Side-chain replacements in a minibinder against a Rhodobacterales helix-turn-helix protein

An arginine sits on a loop of our target, offering both a positive charge and a long stalk to lean against. Around it lie aromatic rings, leucines and a pair of aspartates. The target is a helix-turn-helix domain-containing protein from Rhodobacterales, and facing it is a helical minibinder of 76 residues. Every structure and every effect on binding here is computed rather than measured.

Here is the target: MNKPANTDRARPFLDIAERIQWHRQIVGLTQKQYAQSILTKRSAFSLWEAGTHRLSLNGALAIHRKYGLTLDFLYLGDSDALPMTLRNAWLEDHPAYPVRAIQPDEIKHGGGDSRS

And here is the starting binder: SLKDLLAYLQEEWNGLVAIYKAYVEAGEDPKIVGDLRAQVYALAFVIDALIEHISEGGPDNLDEFLEFLKKKIAAQ

Computed backbone of the complex, before any changes:
Amino acid sequence: MNKPANTDRARPFLDIAERIQWHRQIVGLTQKQYAQSILTKRSAFSLWEAGTHRLSLNGALAIHRKYGLTLDFLYLGDSDALPMTLRNAWLEDHPAYPVRAIQPDEIKHGGGDSRS
Amino acid sequence: SLKDLLAYLQEEWNGLVAIYKAYVEAGEDPKIVGDLRAQVYALAFVIDALIEHISEGGPDNLDEFLEFLKKKIAAQ
Repeated sequence: MNKPANTDRARPFLDIAERIQWHRQIVGLTQKQYAQSILTKRSAFSLWEAGTHRLSLNGALAIHRKYGLTLDFLYLGDSDALPMTLRNAWLEDHPAYPVRAIQPDEIKHGGGDSRS
Repeated sequence: SLKDLLAYLQEEWNGLVAIYKAYVEAGEDPKIVGDLRAQVYALAFVIDALIEHISEGGPDNLDEFLEFLKKKIAAQ
């Protein structure tokens, strides 16, 4: 699957998608497992993570109830109201530009990545 | 049409989020910022209801959507 050069303009919710994908990777779940954990269809979750469809309010509330992510974080990018451990993890992992979906298997540091 | 309304409301939602972010960055009054945040969430609820009405094959009619929306509000 190629990287489509112009899908970023067709992905108006990519910033929301990045925050969702980040958290799914933090908890170590596939899209199917994450969707199941918040009682959501995997197909809907996949569209949210693609950035083509806006995370629904019910979806955001389900994520909030299950994992404690705030609506302010999910929709607006405001990490100040997150629980402290999640806020610290987001700020440590998040670069200045949130639209960086996947690091290549980049191993400048040598691979041992136990972060606290 | 309701699909045209959806596209319009989605654009308005994007605009509200952009205004919210600009006000937060500028350090605007927390009360004003809070009002914008509430508007973002309220509009998201309306848009989600409209998406649901359309996706369920609801009539392409504003009065029918408003009745659906009233039921959604009452069920909160």

Each mutant is made from the best design so far, the incumbent, and is compared with it. The starting binder is our first incumbent.

We begin on the binder's first helix. If it is given tyrosine in place of Trp13, the binder will likely bind the target worse. The tryptophan rests against the target's Phe13, Ile16, Arg54 and Tyr75. Tyrosine keeps only Arg54, and the binder shifts its position. Perhaps the hydroxyl sits poorly in this largely nonpolar patch.

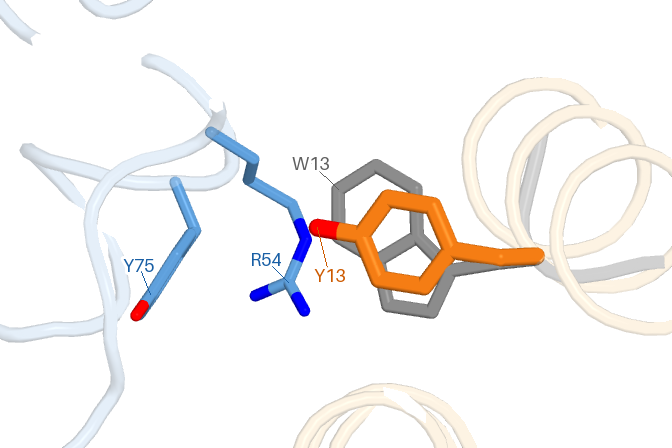
Tyrosine (orange) in place of Trp13 (gray), with the target's Arg54 and Tyr75 in blue and the old binder overlaid on the new pose. The close-ups each come from a single predicted structure, whose polar contacts are dashed; a bond that most other predictions lack is treated as absent in the text.

On the second helix we assess phenylalanine in place of Asp48, and the mutant is predicted to fall far short of the incumbent. The aspartate forms a salt bridge with the target's Arg54, lies against Ser56 and Leu57, and hydrogen bonds to the Leu57 backbone. A phenyl ring can supply neither polar interaction, which may be the trouble, though the mutant cannot be placed reliably on the target.

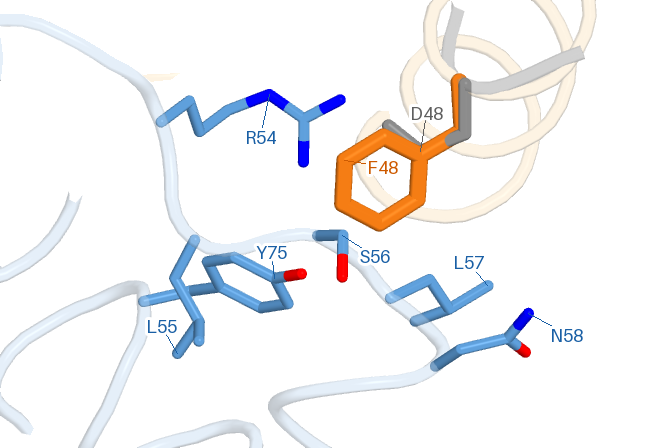
Phenylalanine in place of Asp48, overlaid on the earlier pose beside the target's Arg54 through Asn58 and Tyr75.

The mutant with glutamate in place of Asp48 should bind less tightly than the incumbent. Glutamate keeps all of the aspartate's contacts, but the binder's Phe45 loses the target's Leu57. The first helix gains some contacts, while its Lys21 comes near the target's Arg19, another positive charge. The extra methylene seems to make the rest of the interface adjust.

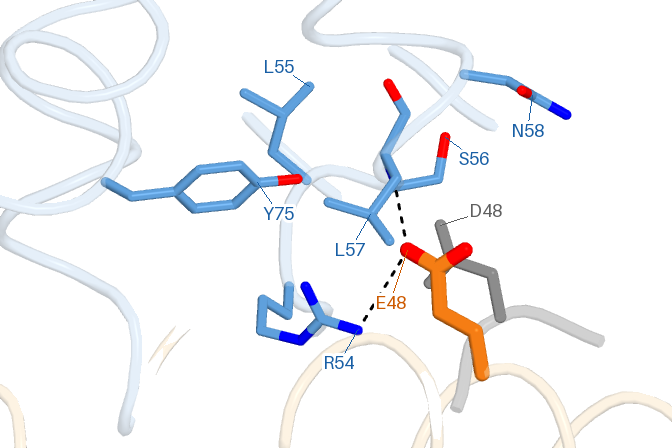
Glutamate in place of Asp48, with the target's Arg54 through Asn58 and Tyr75.

With glutamate in place of Trp13, the binder likely ranks far below the incumbent. Glutamate makes a salt bridge to the target's Arg54 but gives up Phe13, Ile16 and Tyr75, and the binder's Tyr41 also leaves that tyrosine. Apparently a new charge pair cannot pay for so much lost nonpolar packing.

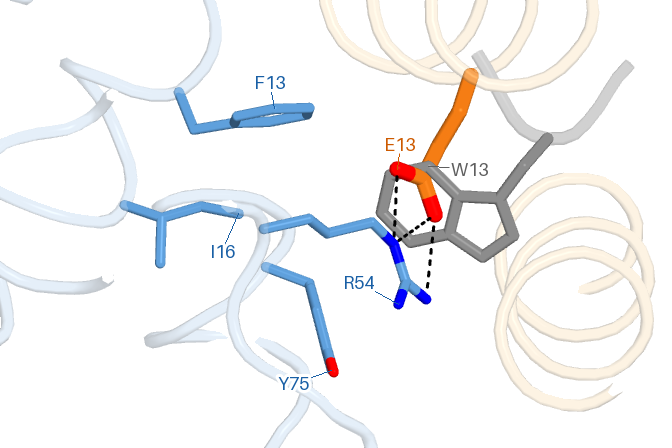
Glutamate in place of Trp13, among the target's Phe13, Ile16, Arg54 and Tyr75.

With tyrosine in place of Ala44, the binder is expected to grip the target far worse. This second-helix alanine lies close enough for its backbone to hydrogen bond with the target's Arg54. The mutant yields no trustworthy arrangement, so we can only infer that a large ring has no room here.

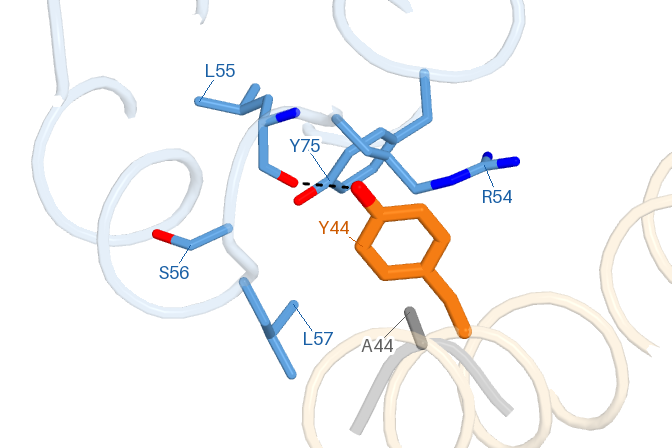
Tyrosine in place of Ala44, near the target's Arg54 through Leu57 and Tyr75.

Give the binder serine in place of Asp48, and it will likely bind far worse. Again its position on the target is uncertain. Serine can hydrogen bond, but it is shorter than aspartate and has no charge to offer the target's Arg54. Since both neutral replacements fare much worse than the incumbent, and glutamate costs less, the carboxylate probably matters most.

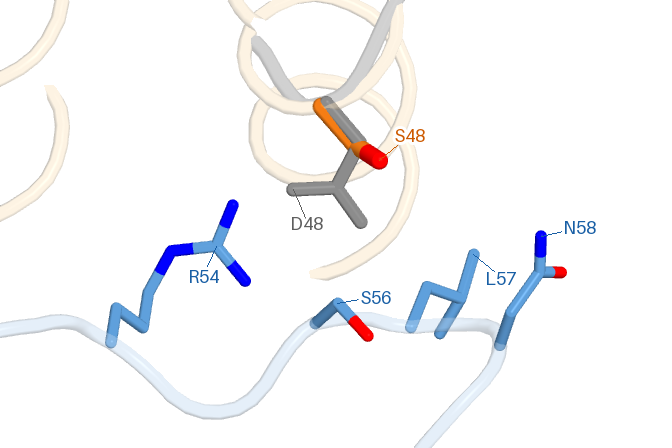
Serine in place of Asp48, overlaid on the earlier pose with the target's Arg54, Ser56, Leu57 and Asn58.

Next we assess isoleucine in place of Tyr20, on the first helix, and the modelled binder underperforms the incumbent. Both side chains touch the target's Leu76, and the binder's Arg37 even gains contact with Asp72 and a salt bridge to Asp78 on the target. The contacts do not explain this loss.

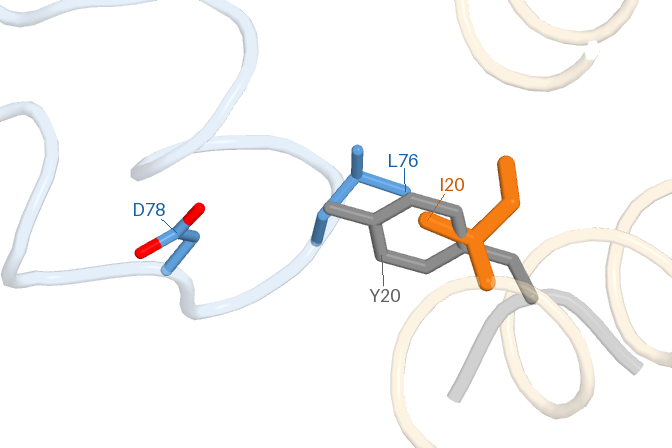
Isoleucine in place of Tyr20, beside the target's Leu76 and Asp78.

A mutant carrying asparagine in place of Val17 should hold the target less tightly than the incumbent does. Valine, on the first helix, nestles against the target's Leu76, whereas asparagine only grazes Tyr75 and Leu76. The binder shifts, and its Val40 now meets that leucine. A polar amide is presumably a poor partner for this greasy surface.

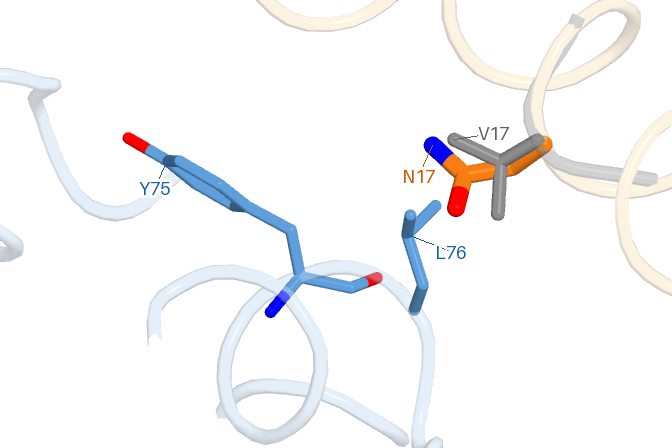
Asparagine in place of Val17, with the target's Tyr75 and Leu76 and the old binder overlaid on the new pose.

With leucine in place of Tyr41, the binder likely ranks alongside the incumbent. From the second helix, leucine still presses on the target's Leu71 and Tyr75. The hydrogen bonds to the side chain and backbone of the target's Asp72 disappear, although the binder's Arg37 now touches that aspartate. This suggests that packing is the main job here. With no gain, the tyrosine stays.

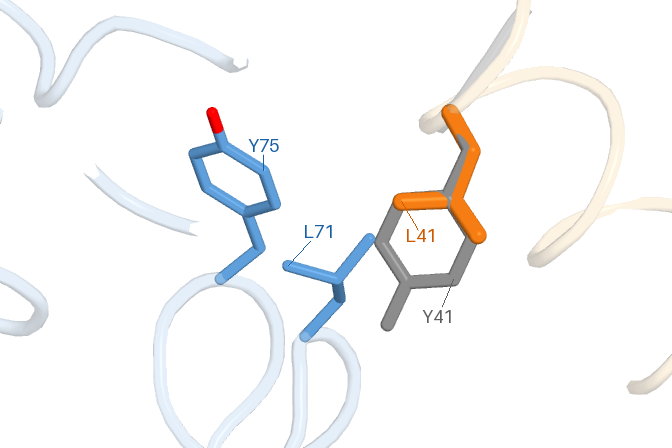
Leucine in place of Tyr41, with the target's Leu71 and Tyr75 and the old binder overlaid on the new pose.

With phenylalanine in place of Trp13, the binder is predicted to grip the target better. The smaller ring keeps the target's Ile16, Arg54 and Tyr75. It lets go of the target's own Phe13, but the binder's Gln10 takes up that contact, and also leans on Arg54 and hydrogen bonds to it. Set beside tyrosine and glutamate, this suggests a preference for a wholly nonpolar ring, perhaps one compact enough to let the glutamine in. This mutant becomes the incumbent.

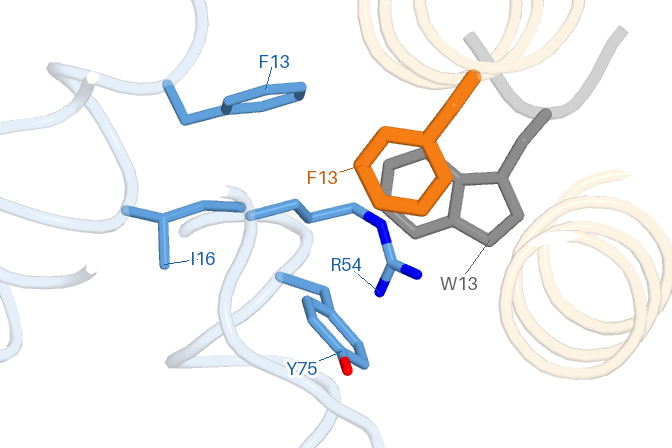
Phenylalanine in place of Trp13, among the target's Phe13, Ile16, Arg54 and Tyr75.

If this binder is given glutamine in place of Lys21, it will likely bind the target better. The lysine, on the first helix, has a salt bridge to the target's Asp15 but also lies near the positive Arg19. Glutamine exchanges both for a hydrogen bond to the backbone of the target's Leu76. The new bond and the relief of repulsion plausibly outweigh the lost bridge. We carry Gln21 forward with the binder's Phe13.

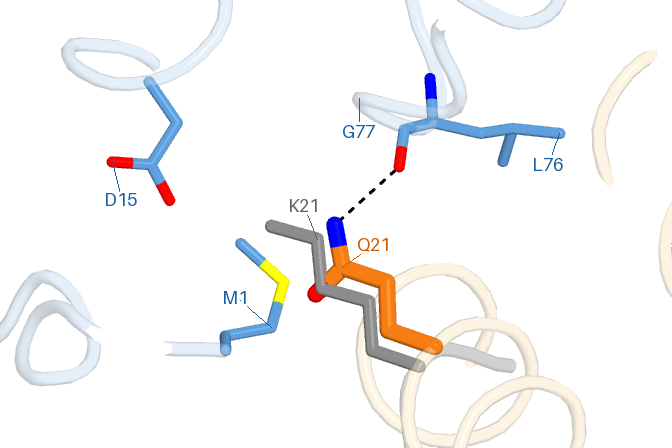
Glutamine in place of Lys21, with the target's Met1, Asp15, Leu76 and Gly77.

We now assess aspartate in place of Gln10, and the prediction is that the binder badly underperforms the incumbent. This first-helix position still touches the target's Phe13, but its packing and hydrogen bond with Arg54 give way to a salt bridge. Extra contacts from the binder's Arg37 and Asp48 do not rescue it. Aspartate may be too short to lie along the arginine, which already has an acidic partner in Asp48.

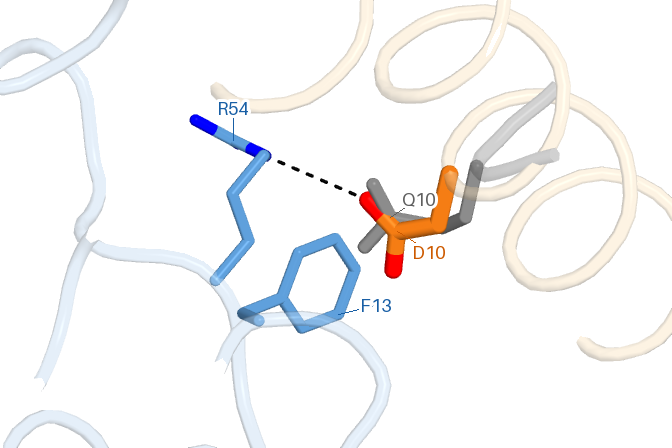
Aspartate in place of Gln10, beside the target's Phe13 and Arg54.

The mutant with threonine in place of Val40 should bind about as well as the incumbent. Valine, on the second helix, rests on the target's Leu76, and the similarly shaped but more polar threonine merely brushes it. The binder's Tyr41 may compensate, since it now reaches Leu76 and hydrogen bonds to the backbone of the target's Leu71. We keep valine.

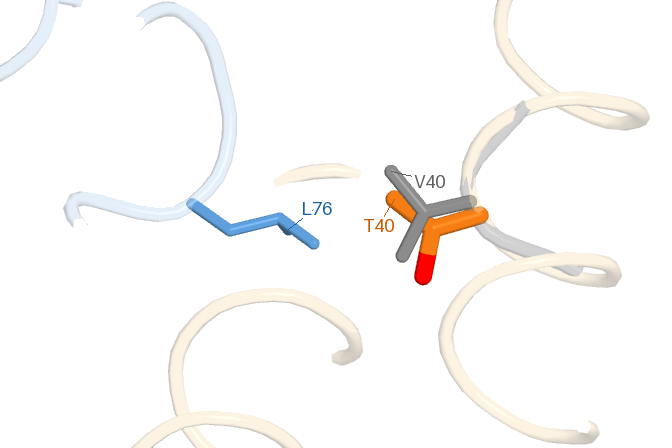
Threonine in place of Val40, with the target's Leu76 and the old binder overlaid on the new pose.

With aspartate in place of Arg37, the binder likely ranks far beneath the incumbent. The arginine reaches from the second helix to form a salt bridge with the target's Asp72 and to lie against Leu76. No dependable complex emerges for the mutant. A reasonable inference is that a short acid loses that reach and is repelled by the target's Asp72 and Asp78.

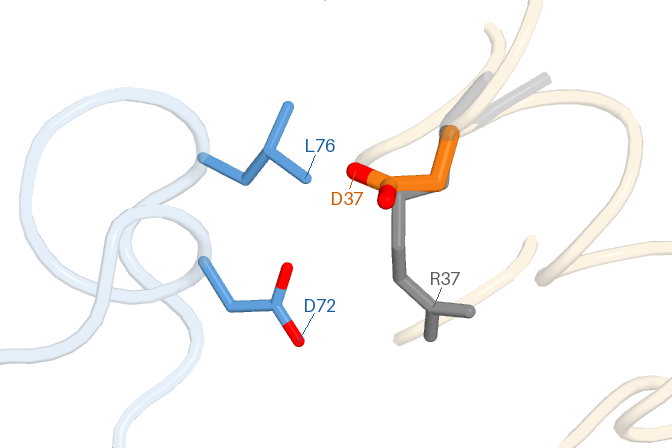
Aspartate in place of Arg37, overlaid on the earlier pose with the target's Asp72 and Leu76.

With glutamate in place of Lys71, the binder's computed grip is about the same. This position is on the third helix, and neither side chain makes lasting contact with the target, which is probably why reversing its charge matters so little. The lysine stays.

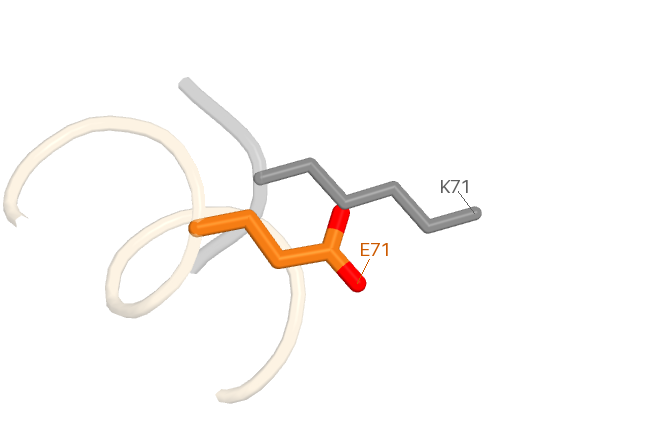
Glutamate in place of Lys71, with no target residue near enough to be drawn.

If the binder is given alanine in place of Ile47, it will likely bind the target better. Both residues only skim the target's Arg54 from the second helix, so the contacts offer no explanation. Trimming the side chain might ease crowding near the arginine, but that is conjecture. The alanine is carried forward.

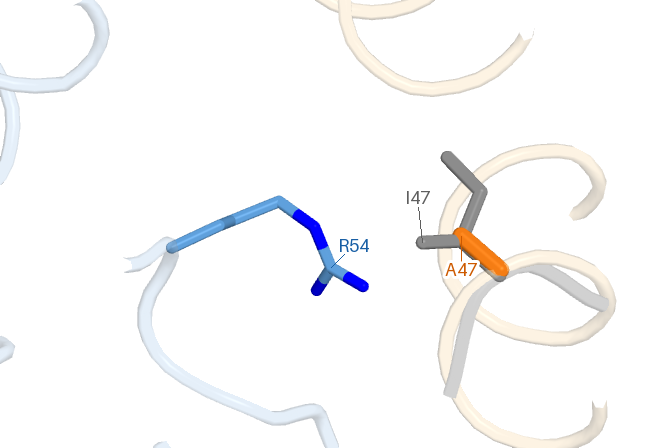
Alanine in place of Ile47, beside the target's Arg54.

That mutant is the best of the series, and it is predicted to bind far better than the starting design, with a confidently modelled interface. It has phenylalanine in place of Trp13, glutamine in place of Lys21 and alanine in place of Ile47.

Here is its sequence: SLKDLLAYLQEEFNGLVAIYQAYVEAGEDPKIVGDLRAQVYALAFVADALIEHISEGGPDNLDEFLEFLKKKIAAQ

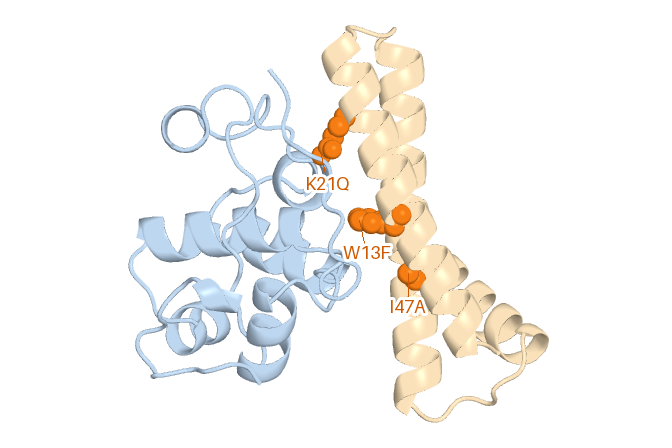
The whole final complex, with the target in pale blue, the binder in pale orange and the side chains that differ from the start as orange spheres.

So what does this target want? Around its Arg54, the predictions favor a nonpolar ring at binder position 13, phenylalanine best among those tried, with glutamine at 10 to lie along the arginine. They favor aspartate at 48, pairing with that charge and bonding to the target's Leu57 backbone, and small alanines at 44 and 47.

Around the target's Leu76, they favor a binder with valine at 17, tyrosine at 20 and neutral glutamine at 21, plus arginine at 37 to meet the target's Asp72. Binder position 41 takes either tyrosine or leucine against the target's Leu71 and Tyr75, and position 40 tolerates threonine.

The predictions argue against a polar tip at binder position 13, an amide at 17, a bulky ring at 44, and lengthening or neutralizing the acid at 48. They also disfavor acids at 10, 13 and 37. At 10 and 13 those acids do form salt bridges with the target's Arg54, yet predicted binding falls sharply, so always weigh a new charge pair against the packing it displaces.